# Editing a nanobody against NifZ

The target is NifZ from Magnetospirillum gryphiswaldense.

Target sequence: MVEAEASELYGPPAFEPGEKVHSIREIRNDGTYPGLAMGEFLIHRGDVGYVKSVGTYLNRFYVYAIDFVDRGMLVGMRTHEIESLEQPQ

Starting nanobody, numbered sequentially along its chain: EVQLVESGGGLVQPGGSLRLSCAASGGTSDSNIMGWFRQAPGKEREFVAAINLTDGKTAYADSVKGRFTISADNSKNTAYLQMNSLKPEDTAVYYCAKKRWARFLDWGQGTLVTVSS

In silico complex, binder last:
Amino acid sequence: MVEAEASELYGPPAFEPGEKVHSIREIRNDGTYPGLAMGEFLIHRGDVGYVKSVGTYLNRFYVYAIDFVDRGMLVGMRTHEIESLEQPQ
Amino acid sequence: EVQLVESGGGLVQPGGSLRLSCAASGGTSDSNIMGWFRQAPGKEREFVAAINLTDGKTAYADSVKGRFTISADNSKNTAYLQMNSLKPEDTAVYYCAKKRWARFLDWGQGTLVTVSS
């Protein structure tokens, strides 16, 4: 079964700078971040942050620089790794 | 956009040494972590080493500890990989990478290292 791979860049970013979001994924150090223990969380599920800027990856995907305020870290997140906290329910 | 240019690859005999360089230019990354990955034919890309340019802390894959040393020259935005006691199993294309926003998102073109008699 062949599935056509969609580029996100044909449409606008899903999130805007300043938007409040939270992570829906855990991100751990896989041993490649010097000075942190292997397996140490970079981002927990539910961590809250704000979109600082939007970039691209592989000329196909948006990457959002999220300022995770409680972590003191700026972490790049893919569209499917975060959700808006500003959308009505 | 960060540009990463690797150099220093080549053919070397087992037990030999090589030094790879990676010069970074451009970009406004909020991270100062540079690293090396490698990919042998038919295998997945694997982590080799990384260095935090700000504080000099390093990380190494177990397969290269004691043989490879990563270093950096902050004034040149350049990372170096000293590879000693090379084995045929080290044969791979070596890719420089730089973290953007705590994740490796910027990659060089690669430099081939061949360890063979």
């Amino acid at each position: 079964m062949v599935e056509a791979e969609a580029s996100e860049l044909y449409g606008p970013p899903a999130f805007e700078p300043g938007e409040k979001v939270h992570s829906i994924r855990e991100i751990r150090n896989d041993g490649t971040y010097p000075g942190l223990a292997m397996g140490e969380f970079l981002i927990h599920r539910g961590d809250v942050g704000y979109v600082k800027s939007v970039g691209t990856y592989l000329n196909r995907f948006y990457v959002y620089a999220i300022d995770f305020v409680d972590r003191g870290m700026l972490v790049g997140m893919r569209t499917h790794e975060i959700e808006s906290l500003e959308q009505p329910q | 956009e960060v540009q990463l240019v690797e150099s220093g690859g080549g053919l070397v005999q087992p037990g030999g040494s090589l030094r790879l360089s990676c010069a970074a230019s451009g970009g406004t990354s909020d991270s100062n972590i540079m690293g090396w990955f490698r990919q042998a034919p038919g295998k997945e890309r694997e982590f080799v080493a990384a260095i935090n340019l700000t504080d000099g802390k390093t990380a190494y894959a177990d397969s290269v500890k004691g043989r490879f040393t990563i270093s950096a020259d902050n004034s040149k935005n350049t990372a170096y990989l000293q590879m000693n006691s090379l084995k045929p199993e080290d044969t791979a294309v070596y890719y420089c990478a730089k973290k953007r926003w705590a994740r490796f998102l910027d990659w060089g073109q690669g430099t081939l290292v061949t360890v063979s008699s």

Every structure and binding effect here comes from computation rather than measurement.

## The CDR3 and CDR1 loops

Round 1. The binder's A102, in CDR3, only grazes target Y33, L42, M73, L74 and V75. Does A102P compromise binding relative to the starting design?

Result: Yes, predicted binding suffers greatly, and the start remains the working design. The variant has no reliable placement on NifZ. Proline may force a backbone shape that this loop cannot accommodate.

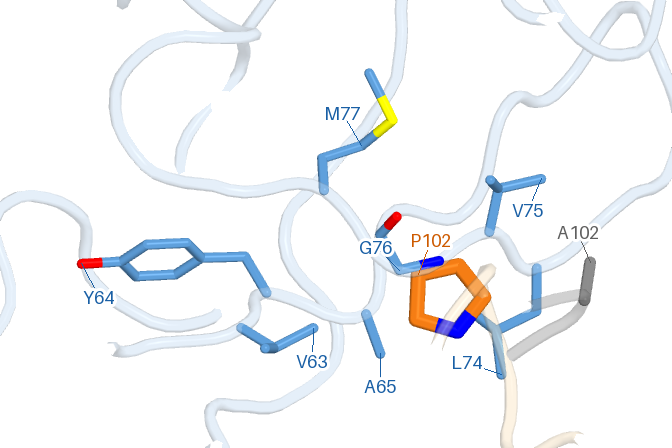
A102P laid onto the earlier pose near target V63 to A65 and L74 to M77, with the old side chain gray, the new one orange and target residues blue. Throughout, dashed lines are the polar contacts of just the one model drawn; a bond that most other predictions lack is treated as absent in the text.

Round 2. The binder's R100, in CDR3, hydrogen-bonds to the backbone of target T56. Might R100E make this a weaker binder?

Result: Yes, it is predicted to be weaker, and the edit is dropped. Glutamate finds no lasting contact, while binder R103 now lies near the similarly charged target R25. Losing arginine's hydrogen bond is the likely cost, perhaps compounded by that repulsion.

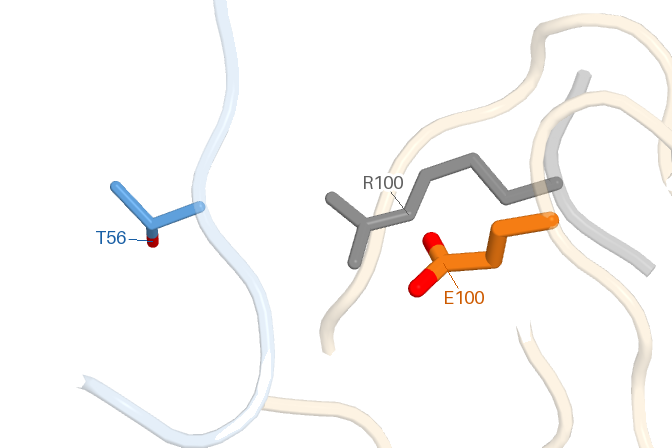
R100E beside target T56.

Round 3. The binder's D30, in CDR1, rests against target L74. Is D30Y worth pursuing?

Result: Not for predicted binding, which is about the same, so aspartate stays. Tyrosine also lies against target L74, and its larger ring apparently adds little.

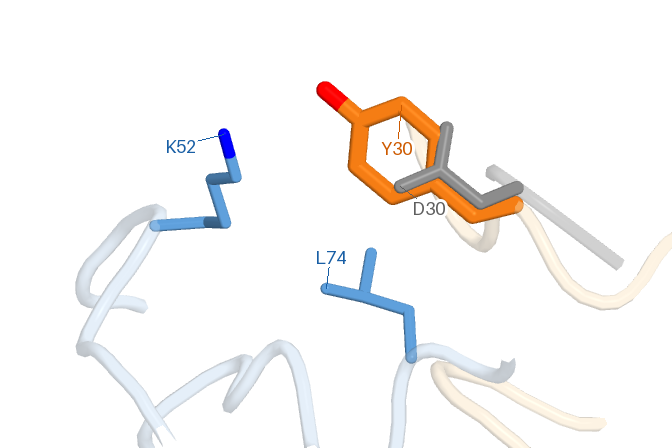
Binder D30Y with target K52 and L74.

Round 4. Does R100Y, replacing the binder arginine that bonds to the backbone of target T56, compromise binding relative to the working design?

Result: Yes, modelled binding is worse, and arginine stays. Tyrosine holds no consistent contact. Elsewhere, binder F37 meets target T32, and binder K57 leaves target G35. Since a neutral replacement also hurts, the missing hydrogen bond is a plausible cause shared with R100E.

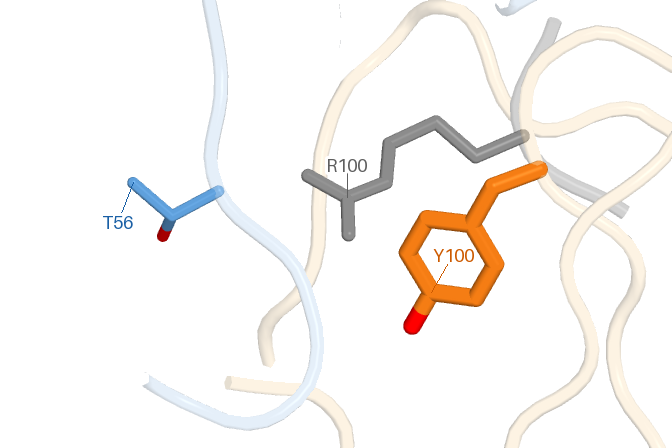
R100Y beside target T56.

Round 5. The binder's K99, in CDR3, hydrogen-bonds to target T32 and leans on target Y33. Would K99F weaken binding?

Result: Yes, it is predicted to be far weaker, and the edit is set aside. No convincing bound arrangement emerges. Phenylalanine's side chain cannot donate a hydrogen bond, and its rigid ring probably suits this polar spot poorly.

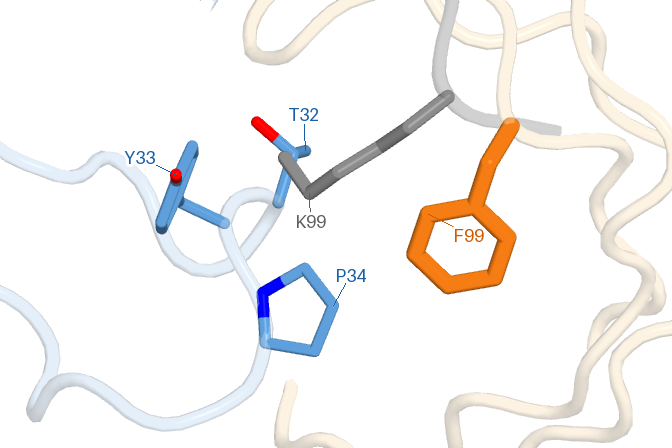
K99F with target T32, Y33 and P34.

## The CDR3 and CDR2 loops

Round 6. The binder's F104, in CDR3, just brushes target T32. Is F104W worth pursuing for binding?

Result: Yes, it is predicted to bind better, and F104W joins the working design. Tryptophan presses against target T32 and hydrogen-bonds to it. The gain probably comes from keeping an aromatic side chain while adding reach and a ring NH donor, which phenylalanine lacks.

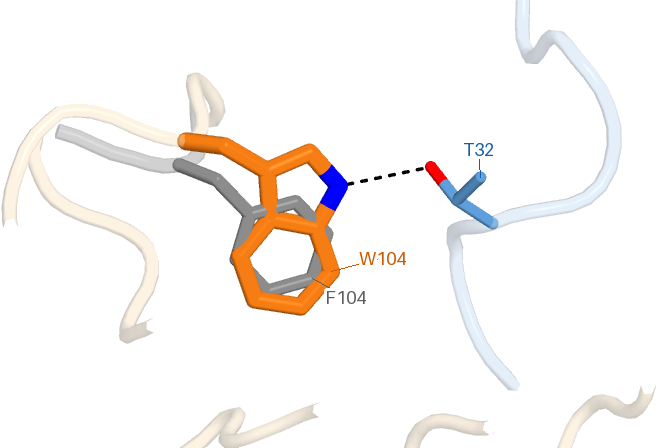
F104W beside target T32.

Round 7. The binder's R100 still bonds to the backbone of target T56. Does R100W compromise binding relative to the new working design?

Result: Yes, severely in the prediction, so the edit is discarded. The variant cannot be placed with confidence, leaving no contacts to explain the size of the loss. A bulky ring presumably cannot stand in for arginine's long, flexible hydrogen-bond donor.

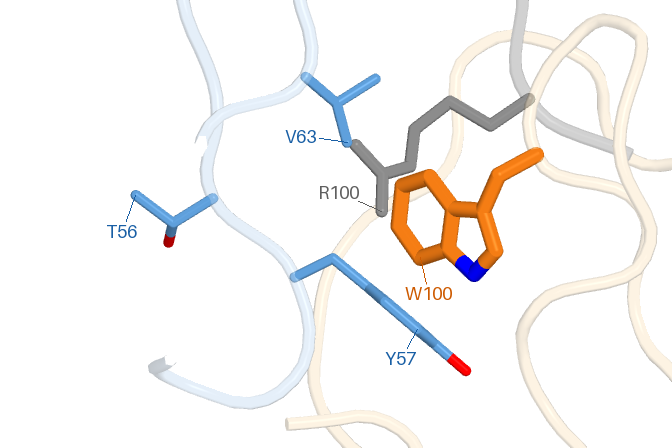
R100W with target T56, Y57 and V63.

Round 8. The binder's L105, in CDR3, nestles against target Y57 and V63. Could L105I make this a weaker binder?

Result: Yes, computed binding is weaker, and leucine stays. Isoleucine keeps target V63 but loses Y57, and the bond from binder R100 to target T56 disappears. These side chains are equal in size and both hydrophobic, so shape seems to matter: isoleucine branches closer to the backbone.

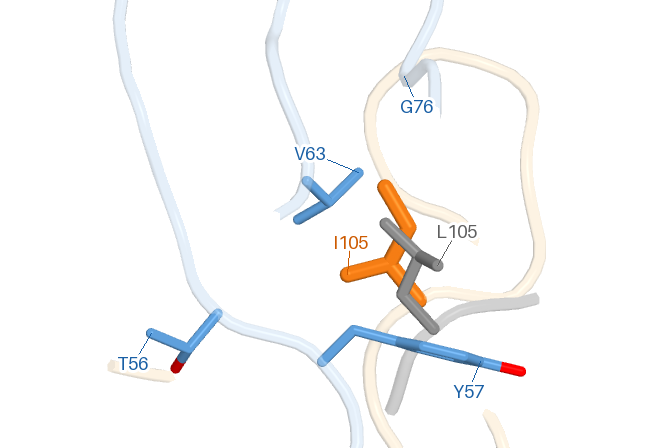
L105I with target T56, Y57, V63 and G76.

Round 9. The binder's A50, in CDR2, sits against target P34. Is the A50P variant worth pursuing?

Result: Yes, it is expected to bind better, and the working design now carries A50P/F104W. Proline contacts target T32 instead. Binder I33 trades target Y33 and P34 for T32, binder F47 trades target T32 for target D30, and binder E1 gains a hydrogen bond to target T56. The rigid ring may encourage a better seating on this target loop, though no single contact can take the credit.

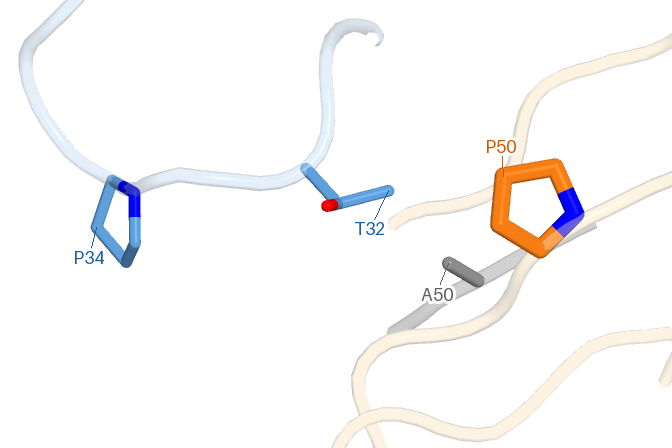
A50P with target T32 and P34.

## The two flanks of CDR3

Round 10. The binder's L105 lies against target Y57 and V63. Does L105W compromise binding relative to the working design?

Result: Yes, predicted binding falls sharply, and the edit is dropped. The nanobody shifts, and the tryptophan lands on target T32. Binder I33 and F47 return to their earlier partners, and binder E1 loses its bond to target T56. The ring is probably too large for leucine's place.

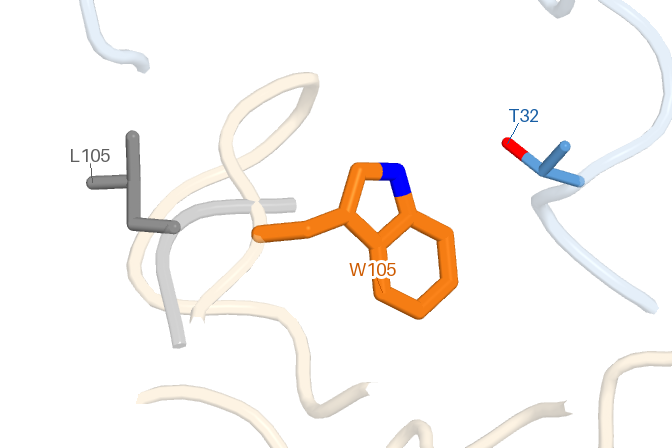
L105W beside target T32, with the old binder laid onto the new pose.

Round 11. The binder's K99 now forms a salt bridge with target D30 as well as a hydrogen bond to target T32. Might K99R weaken binding?

Result: Yes, modelled binding is far weaker, so lysine stays. Arginine bonds to the backbone of target T32 and touches target Y33, but lacks the salt bridge. Binder I33 and P50 lose target T32, and binder F47 moves there from target D30. New hydrogen bonds, from the binder's A102 backbone to target Y33 and from binder W104 to target T32, do not compensate. Positive charge alone seems insufficient without lysine's compact tip.

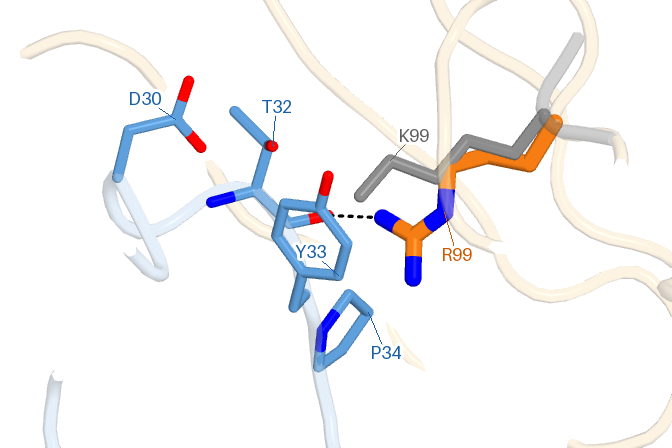
K99R with target D30, T32, Y33 and P34.

Round 12. Is L105T, replacing the binder leucine that touches target Y57 and V63, worth pursuing?

Result: No, it is predicted to bind far worse and is not kept. No dependable pose is found. Threonine is shorter and more polar, and likely covers this hydrophobic patch poorly.

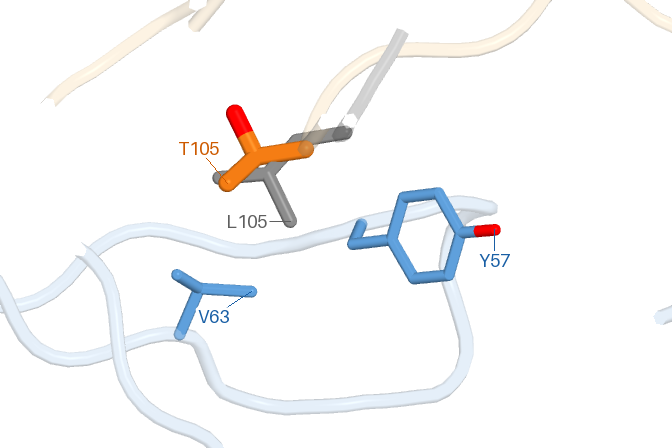
L105T with target Y57 and V63.

Round 13. With binder L105 still against target Y57 and V63, does L105H compromise binding?

Result: Yes, the computed loss is large, and leucine remains. Histidine touches target V63 and G76 and bonds to the G76 backbone, but gives up Y57. Binder R103 no longer rests on target G76, nor binder F47 on target D30. An added polar bond apparently cannot replace leucine's hydrophobic fit.

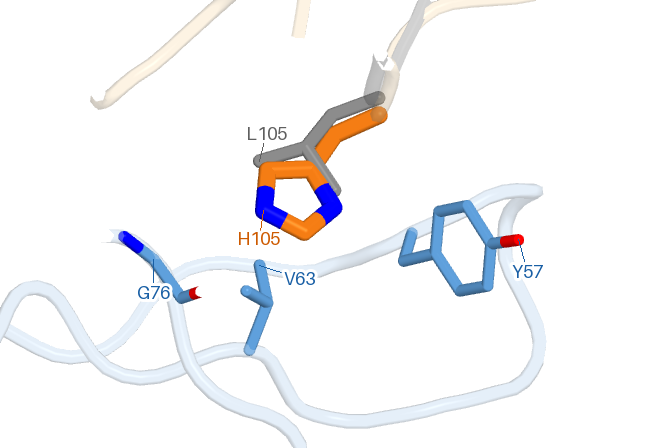
L105H with target Y57, V63 and G76.

## Around target L74 and Y33

Round 14. The binder's D30 now only skims target L74. Would D30P make this a weaker binder?

Result: Not weaker, just about equivalent in the prediction, and the edit is not adopted. Proline makes no persistent contact, suggesting, as D30Y does, that this position contributes little.

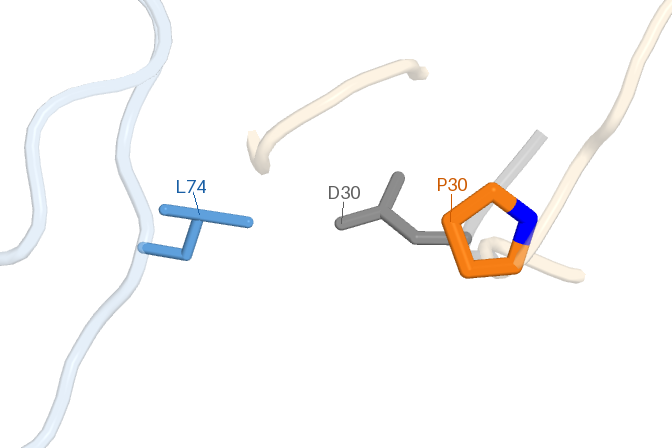
Binder D30P beside target L74.

Round 15. The binder's A102 now rests on target Y33. Is A102G worth pursuing?

Result: No, it is expected to bind worse, so alanine stays. Glycine loses target Y33 and merely grazes L74, while binder F47 loses target D30. Removing the methyl group probably sacrifices packing and may loosen the loop.

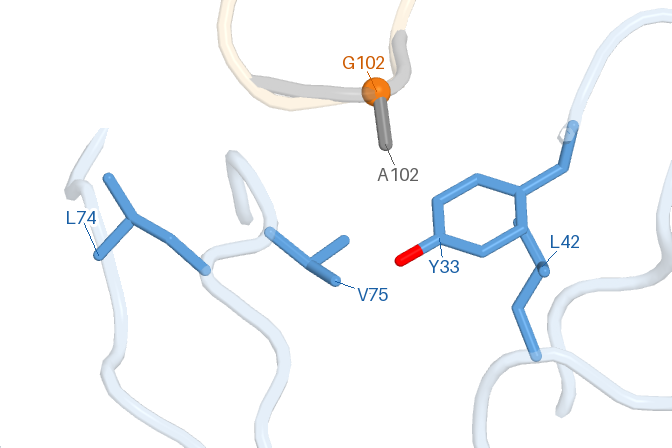
A102G with target Y33, L42, L74 and V75.

Round 16. Does A102V, enlarging the binder side chain that meets target Y33, compromise binding?

Result: No, it roughly matches the working design in predicted binding, and alanine is retained. Valine keeps target Y33 and adds V75, but binder F47 loses target D30. The gain and loss may offset each other.

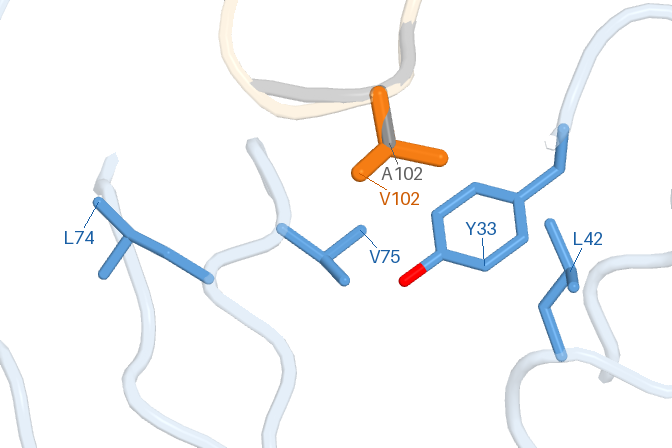
A102V with target Y33, L42, L74 and V75.

## The whole interface

The best design overall is A50P/F104W, predicted to bind far better than the start, with a confidently modelled interface.

Final sequence: EVQLVESGGGLVQPGGSLRLSCAASGGTSDSNIMGWFRQAPGKEREFVAPINLTDGKTAYADSVKGRFTISADNSKNTAYLQMNSLKPEDTAVYYCAKKRWARWLDWGQGTLVTVSS

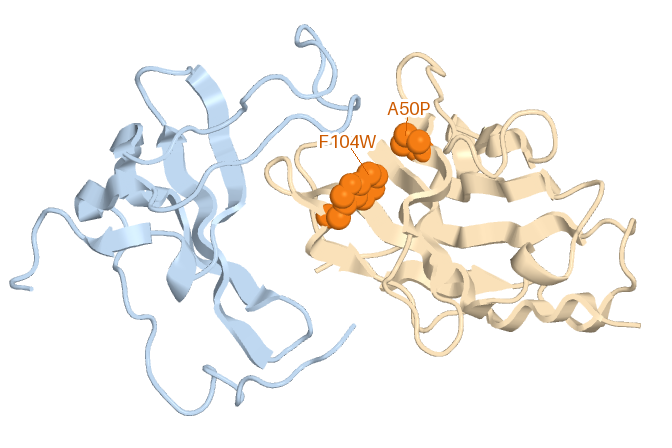
The final complex, with NifZ pale blue, the nanobody pale orange and the A50P/F104W side chains as orange spheres.

What does NifZ want from a binder? The predictions favor an interface carried mainly by CDR3. Binder W101 spreads across the target's strands, including V63, A65, L74 and V75, and pairs backbone to backbone with target G76. Binder R103 also bonds to that backbone and forms a salt bridge with target E81. Neither is edited here, so their importance is inferred from contacts alone.

Nearby, the predictions favor arginine at binder position 100 to reach the target T56 backbone, and leucine at 105 to span target Y57 and V63. Facing the target loop around D30 and T32, they favor lysine at binder position 99, proline at 50 and tryptophan at 104, whose hydrogen bond goes to target D30 in the final model. Binder position 102 suits a small hydrophobic side chain, alanine or valine, against target Y33, while binder position 30 tolerates both replacements tried.

The predictions argue against glycine or proline at binder position 102, glutamate, tyrosine or tryptophan at 100, phenylalanine at 99, and bulkier or more polar residues at 105. Even the conservative K99R and L105I lose predicted binding, so shape appears to matter here alongside charge and hydrophobicity.